# Fitting a helical minibinder to an Hpt domain-containing protein

The surface covered by this binder is formed mainly by helices toward the C-terminal end of the target, an Hpt domain-containing protein from Tepidicaulis. It mixes nonpolar side chains with acidic and basic ones. The minibinder has 75 residues and two helices.

The target sequence, which may be one domain of the protein: MSEDNADEILARAHAAVAALKEGYRAQLVQDIETLRACLHALEGEQTDAEAPLQELFVTSHNVKGQAGTFGYDLITSISELLCEFLRAKPALSDDVVLIVRAHVDALSLLVDHDVEGNGGELGTEVVEKLKRLQEAA

The starting binder sequence: MRRRRRRMSRRELREEAIELILEIAESIIRRLRRIIQELQARGASPRAIRRFQRLYHRLVRKIVKILEEIVEEQA

In silico complex, binder last:
């Protein structure tokens, strides 16, 4: 196998990984749109929050499971916090809605600007603040 | 029950949520400014620089919308 052939194979592998990551980012954007739609349903006048809360949980769980694969560690951490908060099935209140909104808004900003990794000092501060917000419920 | 140890008022909760959003936004703004400065220093095309300037303006509009929604929900 010639050196040129090995270089070509490596270049094709890199292109394939880049394409998978781009497709995953499109899925993240769609998942964030789903989270926002569920949040708006919670914020509207309604008598049954069960469906939007369940979809928030399922979608945040999906974001958590996939984001870590592509190096979006901060997005993963925030999604995990949201997923765990919803798993506890908190009673619906304005405080709960505000807490969920804070998580969804944070995720939306990070995804829209393709923030990868754990965010360093910012990431630590964000995770700590979200944990503190959850304690209000 | 953990709520008794660390309970925040509704007003404090709202303030913390706003502060969180502003901290994230500031970090992203600093990243965008550094990218624009590096592109300018390297003599990048005006088209490439304008692309990042548009991302900056979109971020600002999104922050305003997020903050307005938090304030409107208070009313």
């Amino acid at each position: 196998m010639s050196e040129d052939n090995a270089d070509e194979i490596l270049a094709r592998a890199h292109a394939a990984v880049a394409a998978l990551k781009e497709g995953y980012r499109a899925q993240l954007v769609q998942d964030i749109e789903t989270l926002r739609a569920c949040l708006h349903a919670l914020e509207g006048e309604q008598t049954d929050a069960e469906a939007p809360l369940q979809e928030l949980f399922v979608t945040s769980h999906n974001v958590k499971g996939q984001a870590g694969t592509f190096g979006y560690d901060l997005i993963t951490s925030i999604s995990e916090l949201l997923c765990e908060f919803l798993r506890a099935k908190p009673a619906l209140s304005d405080d709960v809605v505000l807490i969920v909104r804070a998580h969804v808004d944070a995720l939306s900003l990070l995804v829209d600007h393709d923030v990868e990794g754990n965010g360093g000092e910012l990431g630590t501060e964000v995770v700590e603040k979200l944990k503190r917000l959850q304690e209000a419920a | 029950m953990r709520r008794r140890r660390r309970r925040m008022s509704r007003r404090e909760l709202r303030e913390e949520a706003i502060e969180l959003i502003l901290e994230i936004a500031e970090s992203i703004i600093r990243r965008l400014r550094r990218i624009i400065q590096e592109l300018q220093a390297r003599g990048a095309s005006p088209r490439a620089i304008r692309r990042f300037q548009r991302l900056y303006h979109r971020l600002v509009r999104k922050i305003v919308k997020i903050l307005e929604e938090i304030v409107e929900e208070q009313a």

All structures and binding outcomes here are computed predictions, with no experimental backing. Each round applies one or two mutations to the best design so far and compares the result with it.

## Round 1: I21F + E73Q

The first variant carries I21F + E73Q, and it is predicted to bind more loosely than the starting design. Binder position 21, in the first helix, gains an aromatic ring, while position 73, in the second, loses its negative charge. Neither design can be placed reliably on the target, so contacts cannot explain the difference. Both mutations are dropped.

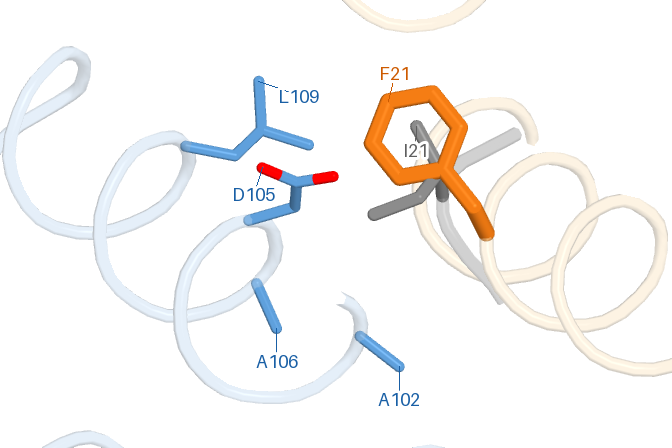
Close-up of I21F, with the old side chain in gray, the new one in orange, and target residues Ala102, Asp105, Ala106 and Leu109 in blue. Here and below, any dashes link polar atoms that lie close in one sampled model; the text follows the consensus of the predictions, so the two can differ.

## Round 2: S9N + L13M

With S9N + L13M, the binder is expected to hold the target more avidly. A well-defined complex now appears. Binder Met13, in the first helix, lies against target Asp95, Leu98, Ile99, Leu133 and Ala136, while Asn9, in a binder loop, makes no lasting contact.

Methionine is nonpolar, unbranched and flexible, which plausibly suits this largely hydrophobic pocket. The mutations arrive together, however, so neither earns the credit alone. Both are carried forward.

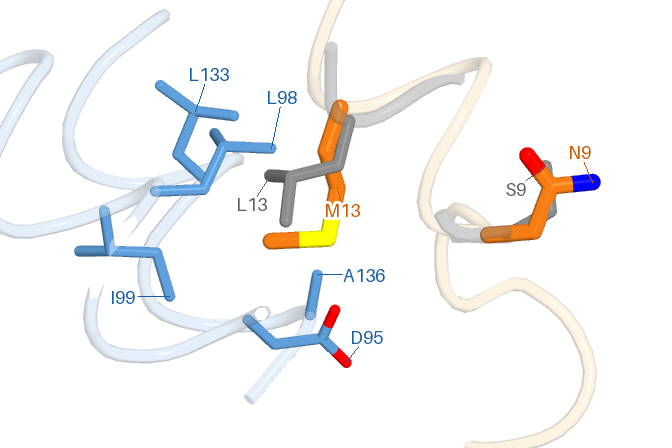
Close-up of S9N + L13M with target Asp95, Leu98, Ile99, Leu133 and Ala136.

## Round 3: R5G

Per the model, R5G probably does not alter affinity for the target. Neither arginine nor glycine at this binder loop position engages the target consistently. Binder Met8 loses its contact with target Ala136, apparently at little cost. The mutation is not kept.

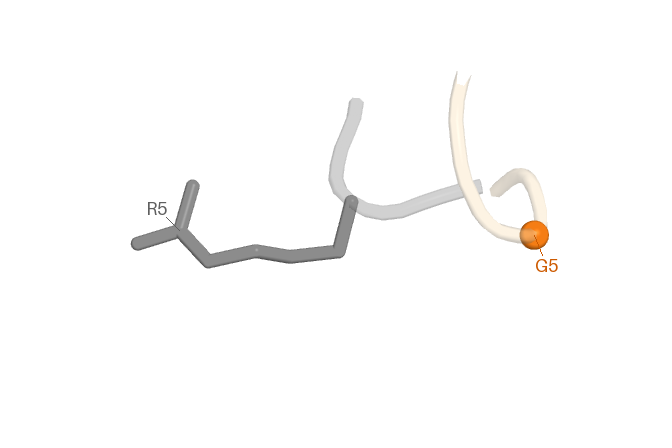
Close-up of R5G, with the old binder laid onto the new pose and no target residue near enough to draw.

## Round 4: I66T

The mutation under evaluation is I66T, and the result is a far looser predicted binder than the best design so far. Binder Ile66, in the second helix, rests against target Asp105 and Leu109. With threonine there, the binder has no dependable placement. Threonine keeps the branched shape but is smaller and carries a hydroxyl, so the likely cost is nonpolar packing on target Leu109. Ile66 stays.

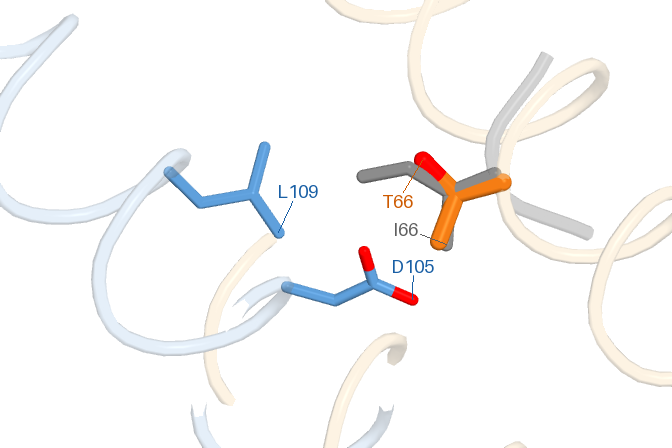
Close-up of I66T with target Asp105 and Leu109.

## Round 5: E69Y

With E69Y, the modelled binder may well bind just as before. Glu69, in the binder's second helix, forms a salt bridge with target Arg101. Tyrosine instead lies against target Arg101 and Glu43 and hydrogen-bonds to the latter. One set of interactions seems to compensate for the other, and the mutation is not adopted.

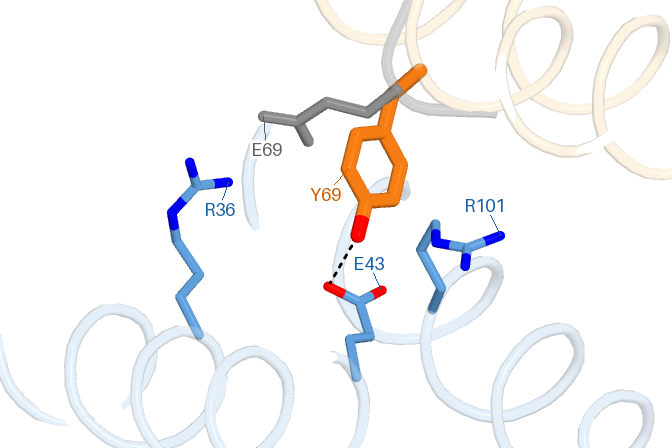
Close-up of E69Y with target Arg36, Glu43 and Arg101.

## Round 6: R7P + I66T

Per the model, R7P + I66T probably lowers affinity. Beforehand, binder Arg7, in a loop, only grazes target Glu135, Ala136 and Ala137, while Ile66 meets target Asp105 and Leu109. Afterward, the binding arrangement is uncertain. I66T is damaging by itself and could account for the loss, leaving the proline's effect unclear. Both are discarded.

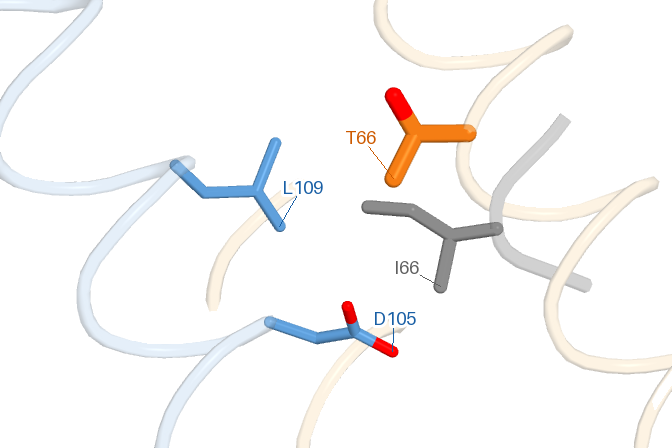
Close-up of I66T beside target Asp105 and Leu109.

## Round 7: I66T + E73V

Here the pair is I66T + E73V, and the resulting binder is computed to be looser than the best design so far. Binder Glu73 only brushes target Val97 and Leu98, neighbors that a valine might in principle suit. The variant has no well-defined position on the target, though, and valine evidently does not make up for threonine at 66. Neither is kept.

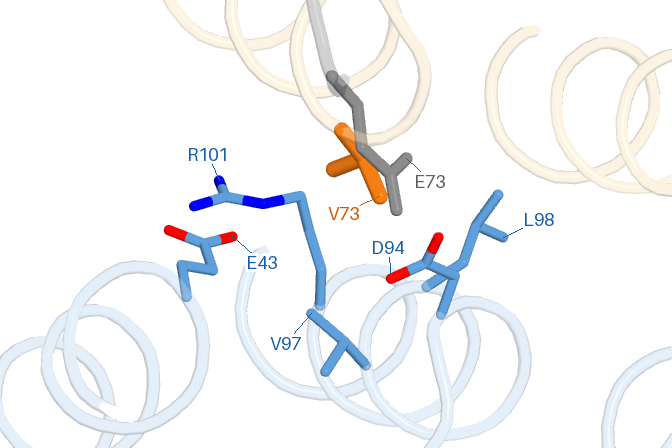
Close-up of E73V with target Glu43, Asp94, Val97, Leu98 and Arg101.

## Round 8: I66K

With I66K, the binder is predicted to bind less avidly. Lysine might seem a natural partner for target Asp105, but the complex becomes too uncertain to show such a pairing. Since a polar and a charged replacement both fare poorly, the isoleucine's hydrophobic contact with target Leu109 probably matters more than the neighboring charge. The binder retains Ile66.

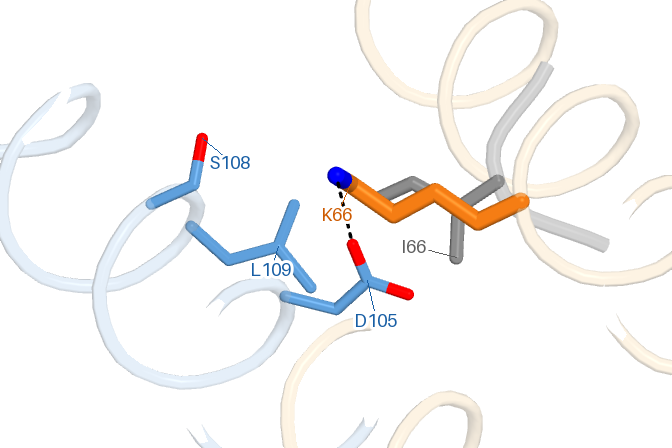
Close-up of I66K with target Asp105, Ser108 and Leu109.

## Round 9: E23D + I24F

According to the model, E23D + I24F probably lowers affinity sharply. In the binder's first helix, Glu23 forms a salt bridge with target Lys129 while sitting near the like-charged Glu125. Binder Ile24 nestles among target Ala106, Leu109, Leu110 and Val126. The variant cannot be positioned reliably.

Aspartate may be too short for the salt bridge, and phenylalanine too bulky for the hydrophobic site, but their effects cannot be separated. Both are dropped.

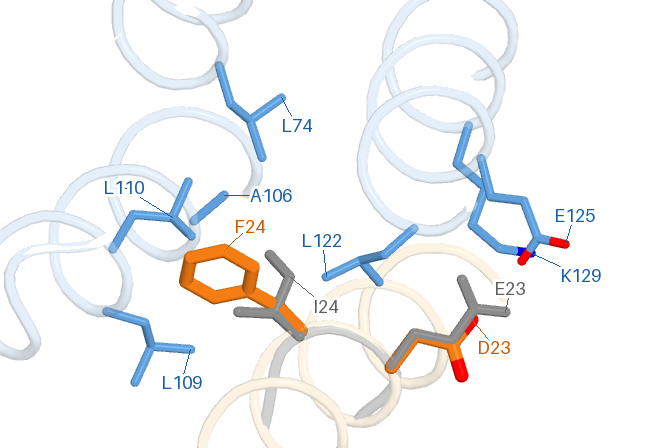
Close-up of E23D + I24F, laid onto the earlier design's pose, with target residues including Ala106, Leu109, Leu110, Glu125 and Lys129.

## Round 10: M13Y + E73M

This round evaluates M13Y + E73M, and predicted binding is much looser than for the best design so far. The complex loses its definition. Binder Glu73 makes only glancing contact beforehand, whereas Met13 fills the pocket around target Leu98, Ile99 and Leu133. Suspicion therefore falls on tyrosine's rigid ring and polar tip, although a double mutation cannot prove it. Neither is retained.

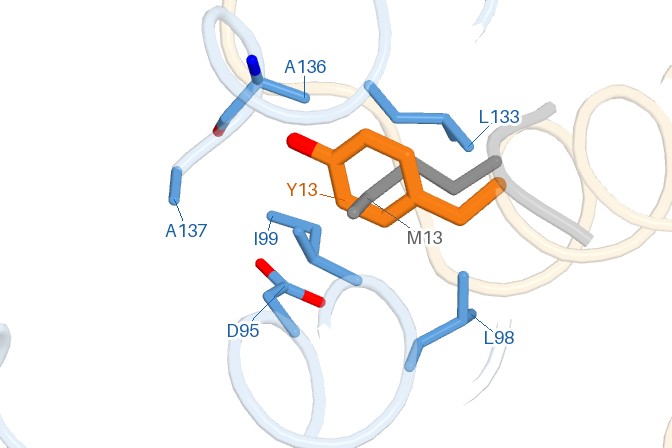
Close-up of M13Y, laid onto the earlier design's pose, with target residues including Leu98, Ile99, Leu133 and Ala136.

## Round 11: E69I

With E69I, the binder is expected to bind about as avidly as before. The salt bridge from binder Glu69 to target Arg101 gives way to simple packing against the same arginine. Glutamate, tyrosine and isoleucine all perform similarly here, suggesting that this charge pair is dispensable. Glu69 remains.

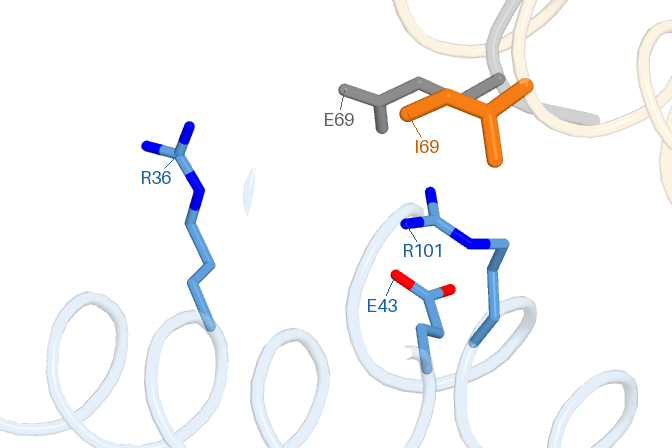
Close-up of E69I with target Arg36, Glu43 and Arg101.

## Round 12: E73F

Per the model, E73F probably leaves affinity unchanged. Where the binder's glutamate skims target Val97 and Leu98, phenylalanine settles against both and against Asp94. Binder Glu69 also gains packing on target Arg101. Added contact near the end of this helix brings no clear benefit, and the mutation is set aside.

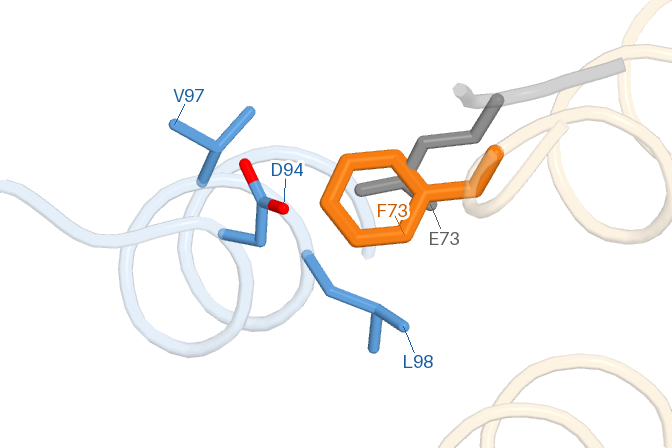
Close-up of E73F with target Asp94, Val97 and Leu98.

## Round 13: I28L

The mutation tested is I28L, and it yields a tighter predicted binder than the best design so far. Ile28, in the binder's first helix, contacts target His113 and Val115, whereas leucine contacts Leu109 and His113. Elsewhere, binder Leu20 reaches target Ala102 and binder Leu55 reaches target His113, while binder Glu23 loses its salt bridge to target Lys129.

Leucine and isoleucine are isomers, so the gain plausibly comes from shape, with the shifted branch letting the helices seat better. Leucine's greater preference for helices may also help. I28L is carried forward.

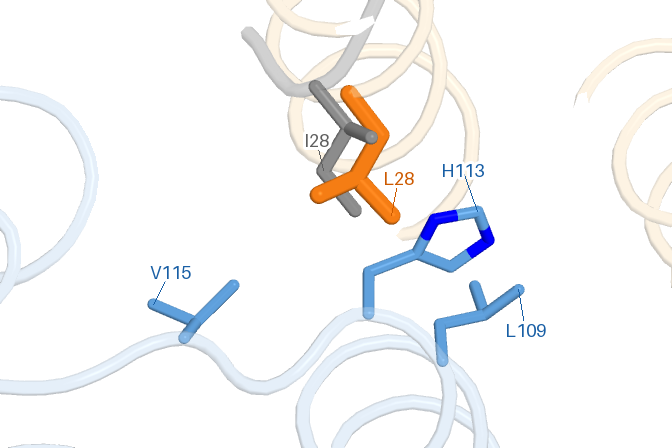
Close-up of I28L with target Leu109, His113 and Val115.

## Round 14: R5G + E16V

With R5G + E16V, the modelled binder may well bind more avidly. Glu16, in the binder's first helix, lies against target Lys129 and Leu133 and forms salt bridges with Lys129 and Arg132. Valine keeps the packing and gives up the bridges. Target Lys129 regains its salt bridge with binder Glu23, while its bridge with binder Glu19 becomes a packing contact.

Binder position 5 still has no stable contact, and R5G alone was neutral in an earlier design, so E16V is the likelier cause. A nonpolar side chain may suit target Leu133 better than a carboxylate does. Both mutations are kept.

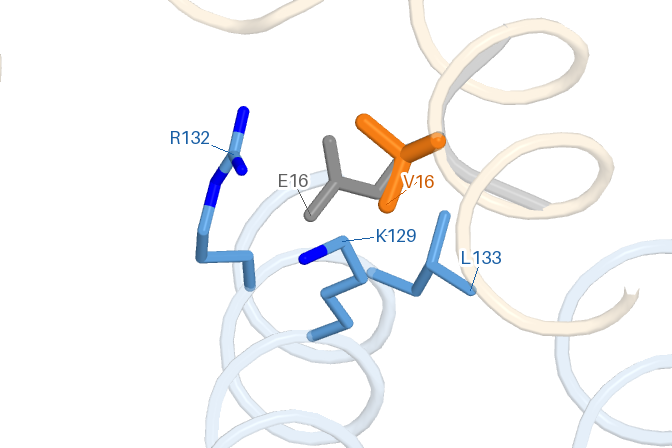
Close-up of E16V with target Lys129, Arg132 and Leu133.

## Round 15: R10H + A25K

Per the model, R10H + A25K probably boosts affinity. Both positions lie in the binder's first helix. Arg10 forms salt bridges with target Asp94 and Asp95. Histidine stays against Asp94, hydrogen-bonds to Asp95 and adds contact with target Leu98. Position 25 has no persistent target contact as either alanine or lysine.

Binder Arg14 and Leu32 now meet target Leu98 and His113, respectively. Binder Glu73 is no longer close to the like-charged target Glu43, and binder Ile21 loses contact with target Asp105. A closer fit around Leu98 may explain the gain, but an indirect effect of Lys25 cannot be excluded. Both are carried forward.

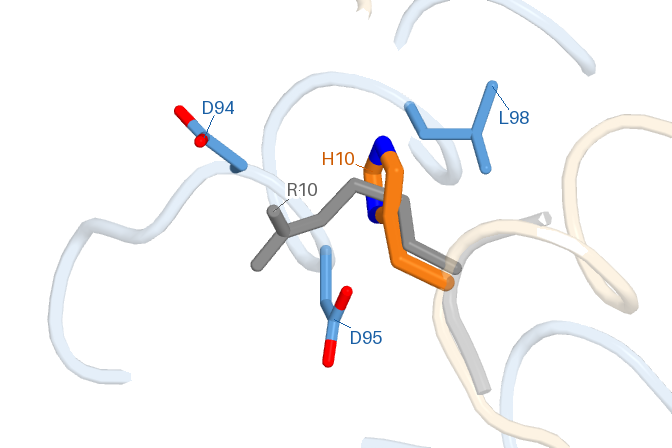
Close-up of R10H with target Asp94, Asp95 and Leu98.

## Round 16: M13N

The change under evaluation is M13N, and the binder is predicted to be far looser than the best design so far. Methionine's contacts with target Asp95, Leu98, Ile99, Leu133 and Ala136 give way to an ill-defined complex. This single mutation isolates the importance of binder position 13. Asparagine is probably too short to fill the pocket and too polar to be buried there cheaply. Met13 stays.

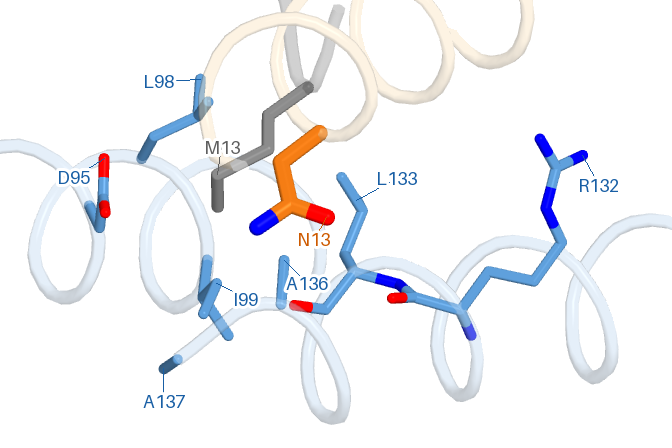
Close-up of M13N, laid onto the earlier design's pose, with target residues including Asp95, Leu98, Ile99, Leu133 and Ala136.

## Round 17: R14Q + E23L

With R14Q + E23L, the binder is expected to bind less avidly. Binder position 14 touches target Leu98 as either arginine or glutamine. Leucine at 23 lies against target Leu122 and Glu125, removing a like-charge pairing but also the salt bridge to target Lys129, which now pairs with binder Glu19. Losing the Glu23 bridge may contribute, yet round 13 improves despite the same loss, so the contacts do not fully explain the result. Both mutations are dropped.

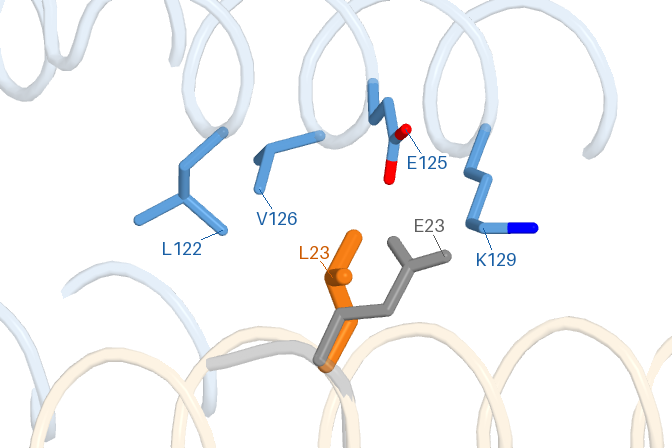
Close-up of E23L with target Leu122, Glu125, Val126 and Lys129.

## The design with R5G + S9N + R10H + L13M + E16V + A25K + I28L

The overall best design comes from round 15. It is predicted to bind far better than the starting design, through a well-defined interface.

Its sequence: MRRRGRRMNHREMREVAIELILEIKESLIRRLRRIIQELQARGASPRAIRRFQRLYHRLVRKIVKILEEIVEEQA

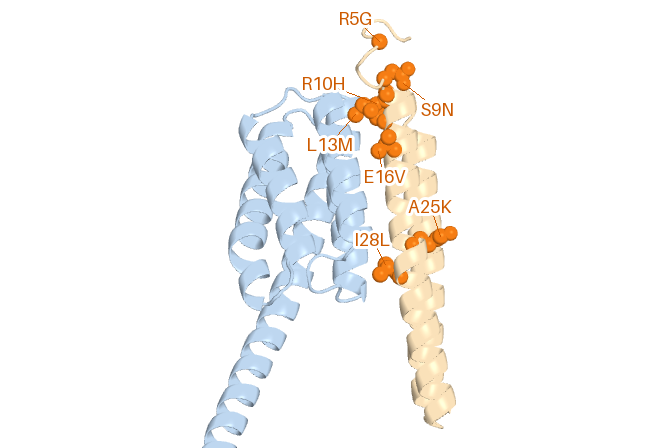
The whole final complex, with the target in pale blue, the binder in pale orange and side chains that differ from the start as orange spheres.

## What this target wants from a binder

The predictions favor a stripe of medium-sized nonpolar side chains. On the binder's first helix, Met13 fills the pocket formed by target Leu98, Ile99 and Leu133, with binder Val16 alongside. Binder Leu20 and Ile24 cover target Val126, and binder Leu28 meets target Leu109 and His113. From the second helix, Ile63 and Ile66 converge on target Leu109, and Leu55 and Leu59 on target His113. Single mutations support methionine at 13, leucine at 28 and isoleucine at 66. The other assignments rest on paired mutations or modelled contacts alone.

Around this stripe, the favored design places polar partners. Binder His10 hydrogen-bonds to target Asp95, and binder Glu23, Lys62 and Glu73 form salt bridges with target Lys129, Asp112 and Arg101, respectively. Salt bridges are not always worth preserving, since predicted binding improves in rounds that remove them at binder positions 10 and 16. Positions 5, 69 and 73 tolerate the single mutations tried, without benefit.

The predictions argue against asparagine at binder position 13 and threonine or lysine at 66, and, less certainly, against aromatic rings at 13 and 24. At these positions they favor a nonpolar side chain whose size and shape match the site.